Target, the bacterial sulfhydrogenase subunit beta (sulfur reductase): MSLRIMPKGALKAWVTRLQSRQFKVVGPKSLHGQYIFDEITDPNDLVLDYPTSVLPPKKFLLPPRETLFRFNARTMESHAEITVEPLIIFGVHTCDMHAIALLDKVHNTGYADQHYKAHRAATYLVSIECLKPCMEGSFCKSMGTLTVPEAFDLHLTDLGSDYAVDVGSEKGEELLEGFSSVWEPTESDYERVNNVMAAKWPHFSYRLECDVTELPDLLSISQKSPLWDELGERCLACGMCTKVCPTCYCFDVTDEIDLNLEKGERVRTWDSCQIEKFAVVAGGHNFRSSRALRQRHRFMRKGKYQYEAFGLMGCVGCGRCAAACLVHITPVDTFNELYRMRQSAKAVPQPQIKEPQP

Starting design, an 82-residue minibinder: MEINLKGKSREEIRKIVLKRAKVVGGSIERVFFHVLKTYGFKRVMKVYKRYKREKGKIQSEEELYLDTIVEVLHKEGTNRKI

Folding the sequences together gives this model.
């Protein structure tokens, strides 16, 4: 285990040094009582003790709009456009680190996504240990996402006056290179880490009623559950749940040509499976049924399909979709209701051919 | 509701740890470092060093980590009843 100690008072100097080495620094900053991931130009704006951010840091690996190719519309000559710069994302919570680990697998399966790979290769991840829950809808303990995955370059644990710094990669070591306010831990420092880690667990509730590893099988037997119709009736089809989700990666790809028809570009933009059928559909489609099927598909993806395809759960328990939903459709409530329905069906006694006398 | 380790055998705990490793990033090493940080560096390393001394010539580091995790969690589950 490669652990270092850095005083919290050194954080600002460390960020300034990284900026002087031509790194773009991104991290959580306060905005109107909420938190967003954004470029940090003034190190004082960086907030490492925050509840979850409104949007995940996903946008720095999968931009909302990205030009993939530029071409000459008259000759059809084209070239891929890949523009990246060294980027450090500070303060990534462990659930968002699990989400990035899933995105890494998604974009390295089948045809490798050269734009994602270029962004990811240029990105340094400085994660932070979660010591308190983010919000009422969060259930990261239930999903196993309170333990940091292997995807970090550095992992910080707040010890009060200092950070413990776990070095996860050579890229992580590069971020510490030449910085004088980092030293080897003493025996007392290891005890401080133990005390902080042991003390955090009672602050987090286990909210999923089944074990997380049961979710794929639970969802398999639940495809025809009446719950999906109930959710469809409540759903507003606004798409916010997928927009805030750290593991949603649906895109639309279009060609855009300038007004003089000489130059064009192929552009990738974010899309949502929850709103693409929001418009009224002529020809008799049941709008309520479409919403039910889309909600079912969403939860099937997050609790089963992404895990089966990539070995990691699609839902990381962050609670963002619960906070964004005006009608309170949440993953934890949905999974728990399906589980209760299954458990109720199992509780029915098997009939006997002949009952014994009292 | 957390997975209850109270009263579980070492074999049962071993199966739980292996099954859950996939969810927390698929690494027994990461689980070991979590256990090390949570249950005490000296205590966990004492168990690990004993397994390394006894089995280190025939077992991989991952196997030594797993044996250590299982013993530490088994003792914690039993002690929590007291």
């Amino acid at each position: 285990m490669s652990l270092r100690i850095m005083p919290k008072g050194a954080l600002k100097a460390w960020v300034t040094r990284l900026q002087s080495r031509q790194f773009k620094v991104v991290g959580p900053k306060s905005l109107h009582g909420q938190y967003i991931f954004d470029e940090i130009t003034d190190p004082n704006d960086l907030v490492l003790d925050y509840p979850t951010s409104v949007l995940p840091p996903k946008k720095f690996l999968l931009p909302p709009r990205e030009t993939l190719f530029r071409f000459n519309a008259r000759t059809m000559e084209s070239h891929a456009e890949i523009t990246v710069e060294p980027l450090i994302i500070f303060g990534v919570h462990t659930c968002d680190m699990h989400a990035i680990a899933l995105l890494d697998k998604v974009h390295n399966t089948g045809y490798a996504d050269q734009h994602y790979k270029a962004h990811r290769a240029a990105t340094y991840l400085v994660s932070i240990e979660c010591l308190k829950p983010c919000m009422e809808g969060s259930f990261c303990k239930s999903m196993g996402t309170l333990t940091v995955p292997e995807a970090f370059d550095l992992h910080l644990t707040d010890l009060g006056s200092d950070y413990a710094v776990d070095v996860g990669s050579e890229k992580g070591e590069e971020l510490l290179e030449g910085f004088s306010s980092v030293w080897e831990p003493t025996e007392s420092d290891y005890e401080r880490v133990n005390n902080v880690m042991a003390a955090k667990w009672p602050h987090f509730s286990y909210r999923l009623e089944c074990d997380v590893t049961e979710l794929p099988d639970l969802l398999s037997i639940s495809q025809k559950s009446p719950l999906w119709d109930e959710l469809g009736e409540r759903c507003l089809a606004c798409g916010m749940c997928t927009k805030v989700c750290p593991t949603c990666y649906c895109f639309d790809v279009t060609d855009e040509i300038d007004l003089n028809l000489e130059k064009g570009e192929r552009v990738r933009t974010w899309d949502s499976c929850q709103i693409e059928k929001f418009a009224v559909v002529a020809g008799g489609h049941n709008f309520r049924s479409s919403r039910a099927l889309r909600q079912r598909h969403r939860f099937m993806r997050k609790g089963k399909y992404q895990y089966e395809a990539f070995g990691l759960m699609g839902c990381v328990g962050c609670g963002r979709c619960a906070a964004a939903c005006l009608v309170h459709i949440t993953p934890v409530d949905t999974f728990n209701e399906l589980y209760r329905m299954r458990q109720s069906a199992k509780a029915v006694p098997q009939p006997q051919i002949k009952e014994p006398q009292p | 509701m957390e997975i209850n380790l109270k009263g579980k055998s070492r074999e049962e705990i071993r199966k739980i740890v292996l099954k859950r490793a996939k969810v927390v990033g698929g690494s027994i090493e990461r689980v070991f470092f979590h256990v090390l940080k949570t249950y005490g560096f000296k205590r966990v390393m004492k168990v690990y060093k004993r397994y390394k001394r006894e089995k280190g010539k025939i077992q991989s580091e991952e196997e030594l980590y797993l044996d250590t995790i299982v013993e530490v969690l088994h003792k914690e589950g039993t002690n929590r009843k007291i």

The site combined loops and helices of the target. Binder helix 1 lay against the target's Asp211 to Thr213, helix 2 crossed a surface that included Thr147, Phe152, Asp166 and Met197, and helix 3 reached Glu187 and Tyr190. All structures and binding effects here were computed, and none was measured.

## Mutant 1

Binder Arg20, salt-bridged to target Asp211, was changed to Lys, and Leu36, resting on target Met1, to Ile. In predicted binding, this mutant was impaired. It could not be placed reliably on the target, so contacts did not explain why such conservative mutations hurt. The starting design remained the running best.

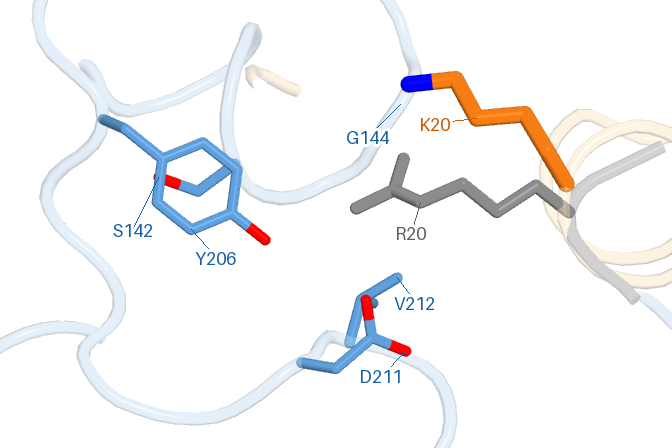
Arg20 to Lys laid onto the earlier pose, with the old side chain gray, the new one orange, and target residues, including Asp211 and Val212, blue. Each close-up shows one of several predicted models, with close polar atoms joined by dashes; only those that persist from model to model count as bonds in the text.

## Mutant 2

Val23 to Ala shortened a helix 1 side chain that touched target Val212 and Thr213, while His34 to Arg replaced a helix 2 ring lying against target Thr147 and Trp201. Checked in silico, the pair looked like a downgrade and was dropped. No dependable pose emerged. Lost hydrophobic contact or a poor fit for the long arginine could have been responsible.

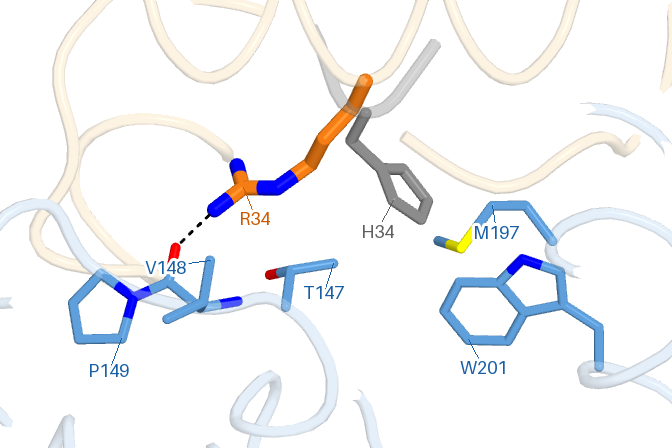
His34 to Arg, near target Thr147, Met197 and Trp201.

## Mutant 3

Binder Val24, which grazed target His98 and Gly144, became Asn, and the loop residue Ser27, hydrogen-bonded to target Glu150, became Tyr. These mutations were predicted to be detrimental to binding and were not kept. The pose was uncertain, but tyrosine may have been too bulky for serine's place, or asparagine too polar for valine's.

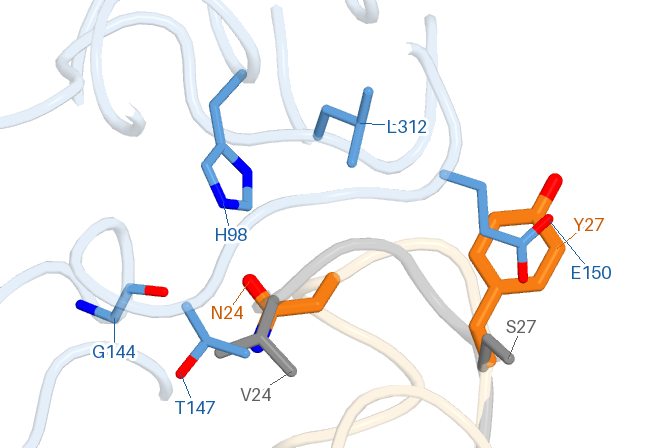
Val24 to Asn and Ser27 to Tyr laid onto the earlier pose, near target His98, Gly144 and Glu150.

## Mutant 4

Arg20 to Tyr was paired with Arg30 to Ile. The two arginines had formed salt bridges with target Asp211 and Asp166, respectively, and Arg30 had also lain along target Pro149, Glu150 and Phe152. Under these mutations, modelled binding was worse, and the starting design stood. No clear pose was found, though removing two cations that faced carboxylates was a plausible cost.

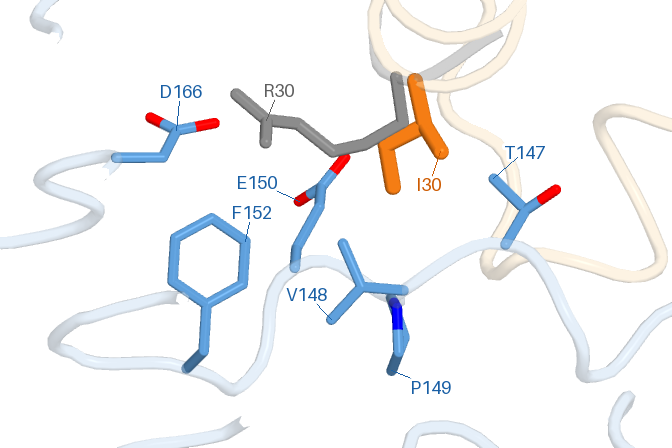
Arg30 to Ile laid onto the earlier pose, near target Pro149, Glu150, Phe152 and Asp166.

## Mutant 5

Ile3 to Lys and Lys81 to Val altered loop residues near the binder's two ends, neither in steady contact with the target. Predicted binding was greatly improved, and this mutant became the running best.

Lys3 lay against target Tyr206 and formed a salt bridge with Asp211, while Val81 brushed target Thr147 and Trp201. The backbone of binder Met1 gained a hydrogen bond to target Lys141, and binder Arg80 replaced His34 against Trp201. Lysine's hydrocarbon stem and charged tip probably suited an aromatic ring beside an acid, although neither mutation was tested alone.

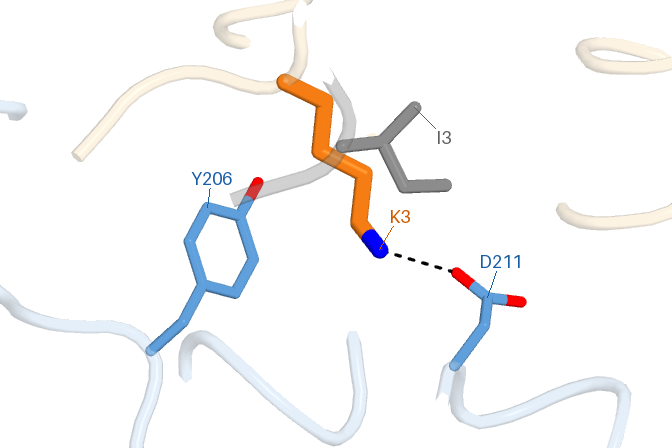
Ile3 to Lys, near target Tyr206 and Asp211.

## Mutant 6

Arg20 to His and Arg80 to Trp replaced partners of target Asp211 and Trp201, respectively. In silico, the pair looked like a wash, and the running best stood. His20 lost the salt bridge and lightly touched target Gly144, Val212 and Thr213. Trp80 only skimmed target Trp201 and Tyr206, but binder Val81 settled onto Trp201. The bridge was apparently dispensable here, or its loss was offset.

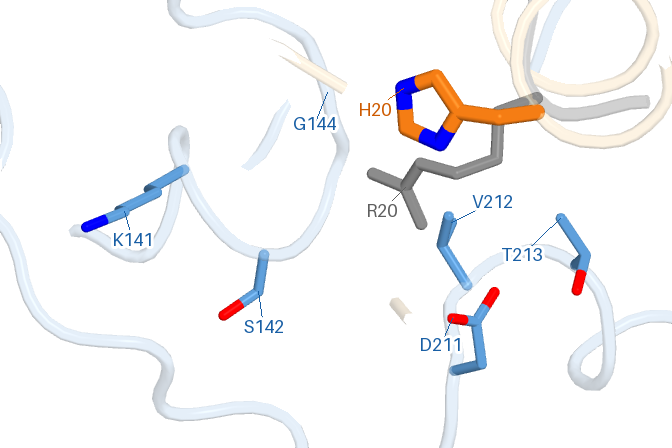
Arg20 to His, near target Gly144, Asp211, Val212 and Thr213.

## Mutant 7

Arg30 to Met changed the residue lying along target Pro149, Glu150 and Phe152. Phe41 to Val removed a helix 3 ring that touched target Met1, Tyr190, Val193 and Asn194. Together they were predicted to be highly detrimental to binding and were discarded.

Met30 traded Pro149 for target Met1, and Val41 reached only Tyr190. The backbone hydrogen bonds from binder positions 36, 37 and 41 to Asn194 all disappeared. Valine was probably too small to fill this patch, though the lost charge at position 30 may also have mattered.

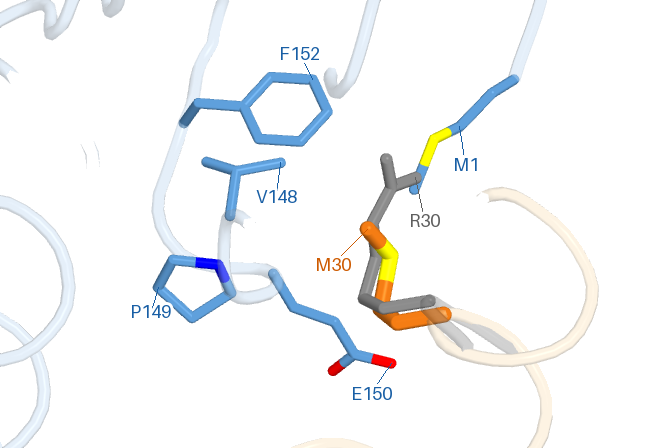
Arg30 to Met, near target Met1, Pro149, Glu150 and Phe152.

## Mutant 8

Arg20 to Asn and Arg80 to Leu again replaced the partners of target Asp211 and Trp201. With this pair, computed binding was far worse, and neither mutation was kept. Asn20 merely grazed target Thr213, and Leu80 made no lasting contact. Mutant 6 had tolerated losing the same salt bridge, so the difference may have lain in asparagine's smaller size or in position 80 leaving Trp201 altogether.

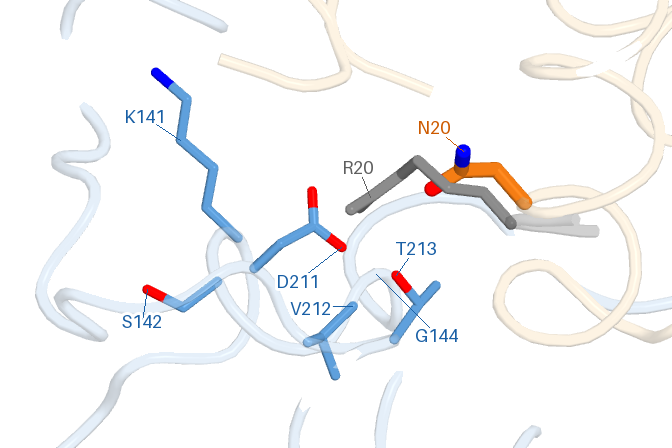
Arg20 to Asn, near target Asp211, Val212 and Thr213.

## Mutant 9

Binder His34, resting on target Thr147, became Val, and the loop residue Gly40, just touching target Asn194, became Thr. In predicted binding, the mutant was severely impaired, and it was set aside. Without a trustworthy pose, the cause remained open. Both new residues were beta-branched, a shape that might have strained helix 2 or the turn after it.

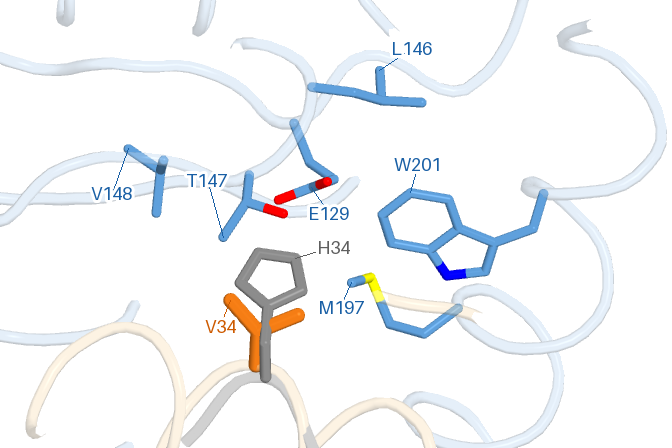
His34 to Val, near target Thr147, Met197 and Trp201.

## Mutant 10

Gly26 to Leu added a side chain at a loop position with no steady target contact, and Arg80 to Gln altered the residue against target Trp201. On computation, the pair looked like an upgrade, and it became the running best.

Leu26 nestled against target His98, Thr147 and Pro149, while Gln80 preserved the Trp201 contact. Leucine's covering of previously unused surface seemed the likeliest reason, though its effect was not isolated.

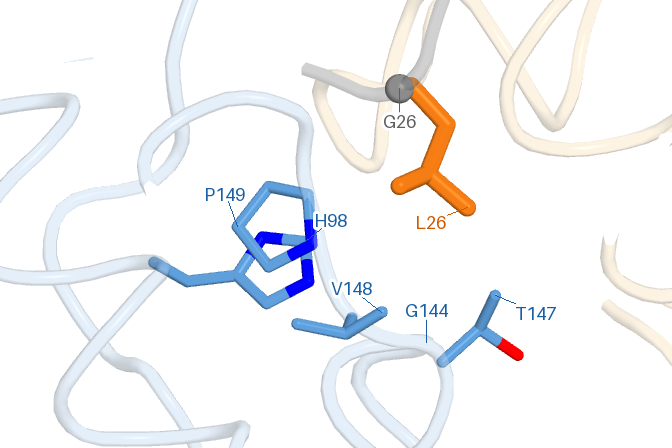
Gly26 to Leu, near target His98, Thr147 and Pro149.

## Mutant 11

Lys3 to Gly removed a side chain that still lay on target Tyr206 but no longer bridged to Asp211. Lys37 to Ile replaced a helix 2 residue that touched target Met1, Val193 and Met197 and formed a salt bridge with Asp166. The mutations were predicted to be detrimental to binding and were not carried forward.

Gly3 scarcely reached Tyr206. Ile37 kept the hydrophobic contacts and the backbone hydrogen bond to target Asn194, but lost the salt bridge. Either loss could have explained the decline.

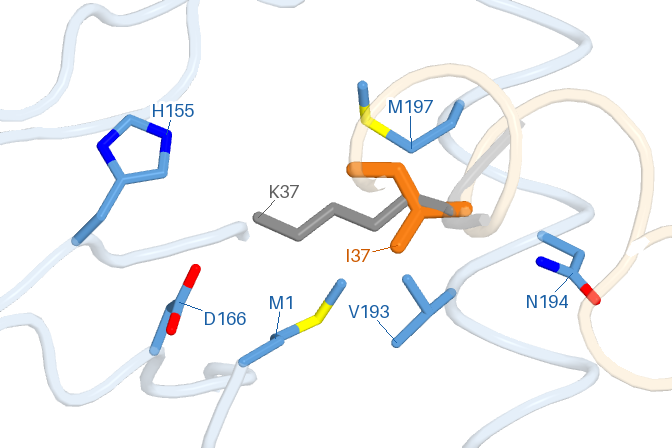
Lys37 to Ile, near target Asp166, Val193 and Met197.

## Mutant 12

Leu26 to Gln changed the residue against target His98, Thr147 and Pro149, and His34 to Asn changed another neighbor of Thr147. Under these mutations, modelled binding was essentially unaffected, and the running best was retained.

Gln26 stayed against His98 and hydrogen-bonded to target Thr147 and to the backbone of Thr147 and Val148. Asn34 still touched Thr147. This target loop apparently accepted polar bonding in place of hydrophobic packing.

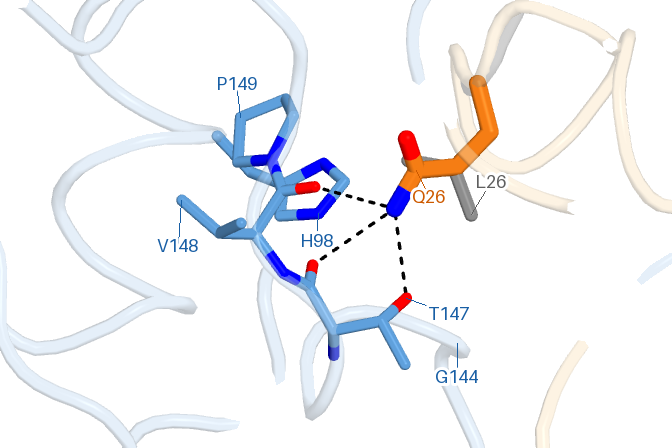
Leu26 to Gln, near target His98, Thr147 and Val148.

## Mutant 13

The binder's own Met1, in light contact with target Tyr206 and Asp211, became Phe, as did Lys3, which lay on Tyr206. Predicted binding was about unchanged, so the running best stood. Both rings met Tyr206, and Phe1 also met Asp211, while binder Val23 lost target Val212. Position 3 seemed able to serve Tyr206 without a positive charge.

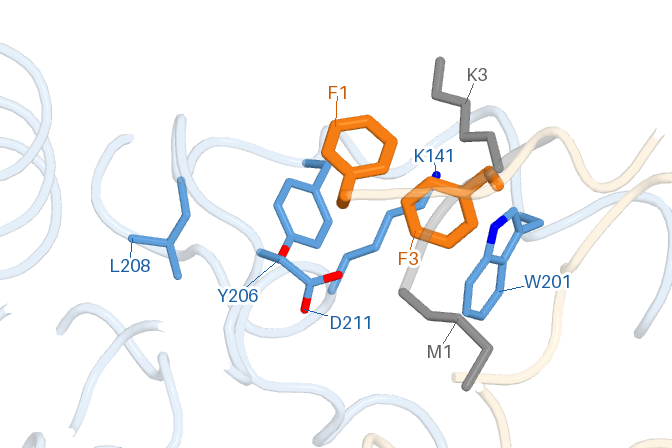
Met1 to Phe and Lys3 to Phe, with the old binder laid onto the new pose, near target Tyr206 and Asp211.

## Mutant 14

Binder Met1, grazing target Tyr206 and Asp211, became Tyr, and Lys37, paired with target Asp166, again became Ile. Checked in silico, this looked like a large downgrade and was rejected.

Tyr1 only brushed Tyr206. Ile37 held target Val193 and Met197 but lost Asp166 and target Met1. Both mutants carrying Ile37 had fared worse, suggesting that lysine's charge mattered, although each included a second mutation.

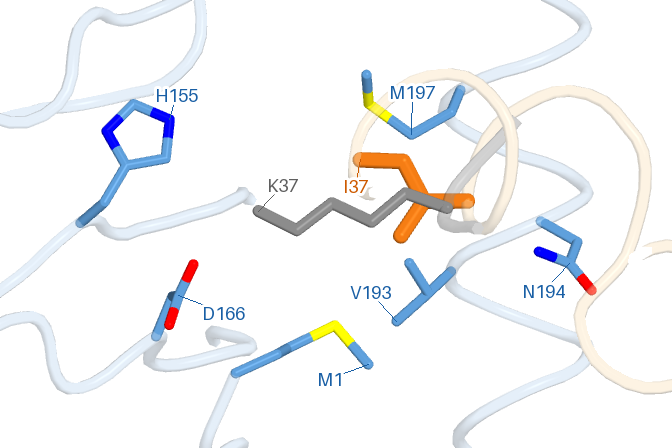
Lys37 to Ile, near target Met1, Asp166 and Asn194.

## What the predictions favored

The best design overall was mutant 10, which carried Ile3 to Lys, Gly26 to Leu, Arg80 to Gln and Lys81 to Val. Its interface was confidently modelled, and it was predicted to bind far better than the start.

Final design: MEKNLKGKSREEIRKIVLKRAKVVGLSIERVFFHVLKTYGFKRVMKVYKRYKREKGKIQSEEELYLDTIVEVLHKEGTNQVI

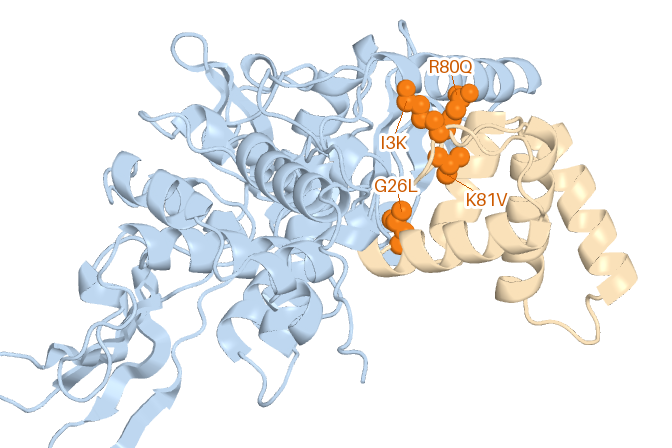
The final complex, with the target pale blue, the binder pale orange and the side chains that differ from the start as orange spheres.

The predictions favored a binder centered on Arg30 and Lys37, long cations that paired with target Asp166 while their stems covered nearby surface, and on the large ring of Phe41 beside target Tyr190 and Val193. Around this center, they favored Lys or Phe at position 3 against target Tyr206, Leu or Gln at 26 against target His98 and Thr147, a compact polar His or Asn at 34, and a residue at 80 able to reach target Trp201. Arg20 and Val23 suited the target's Asp211 to Thr213 stretch, though His20 was tolerated.

Because mutations came in pairs, these preferences remained inferences. The predictions argued against shrinking binder positions 3, 23 or 41, putting bulky residues at 27, placing Arg or Val at 34, and removing the positive charges that faced target Asp166.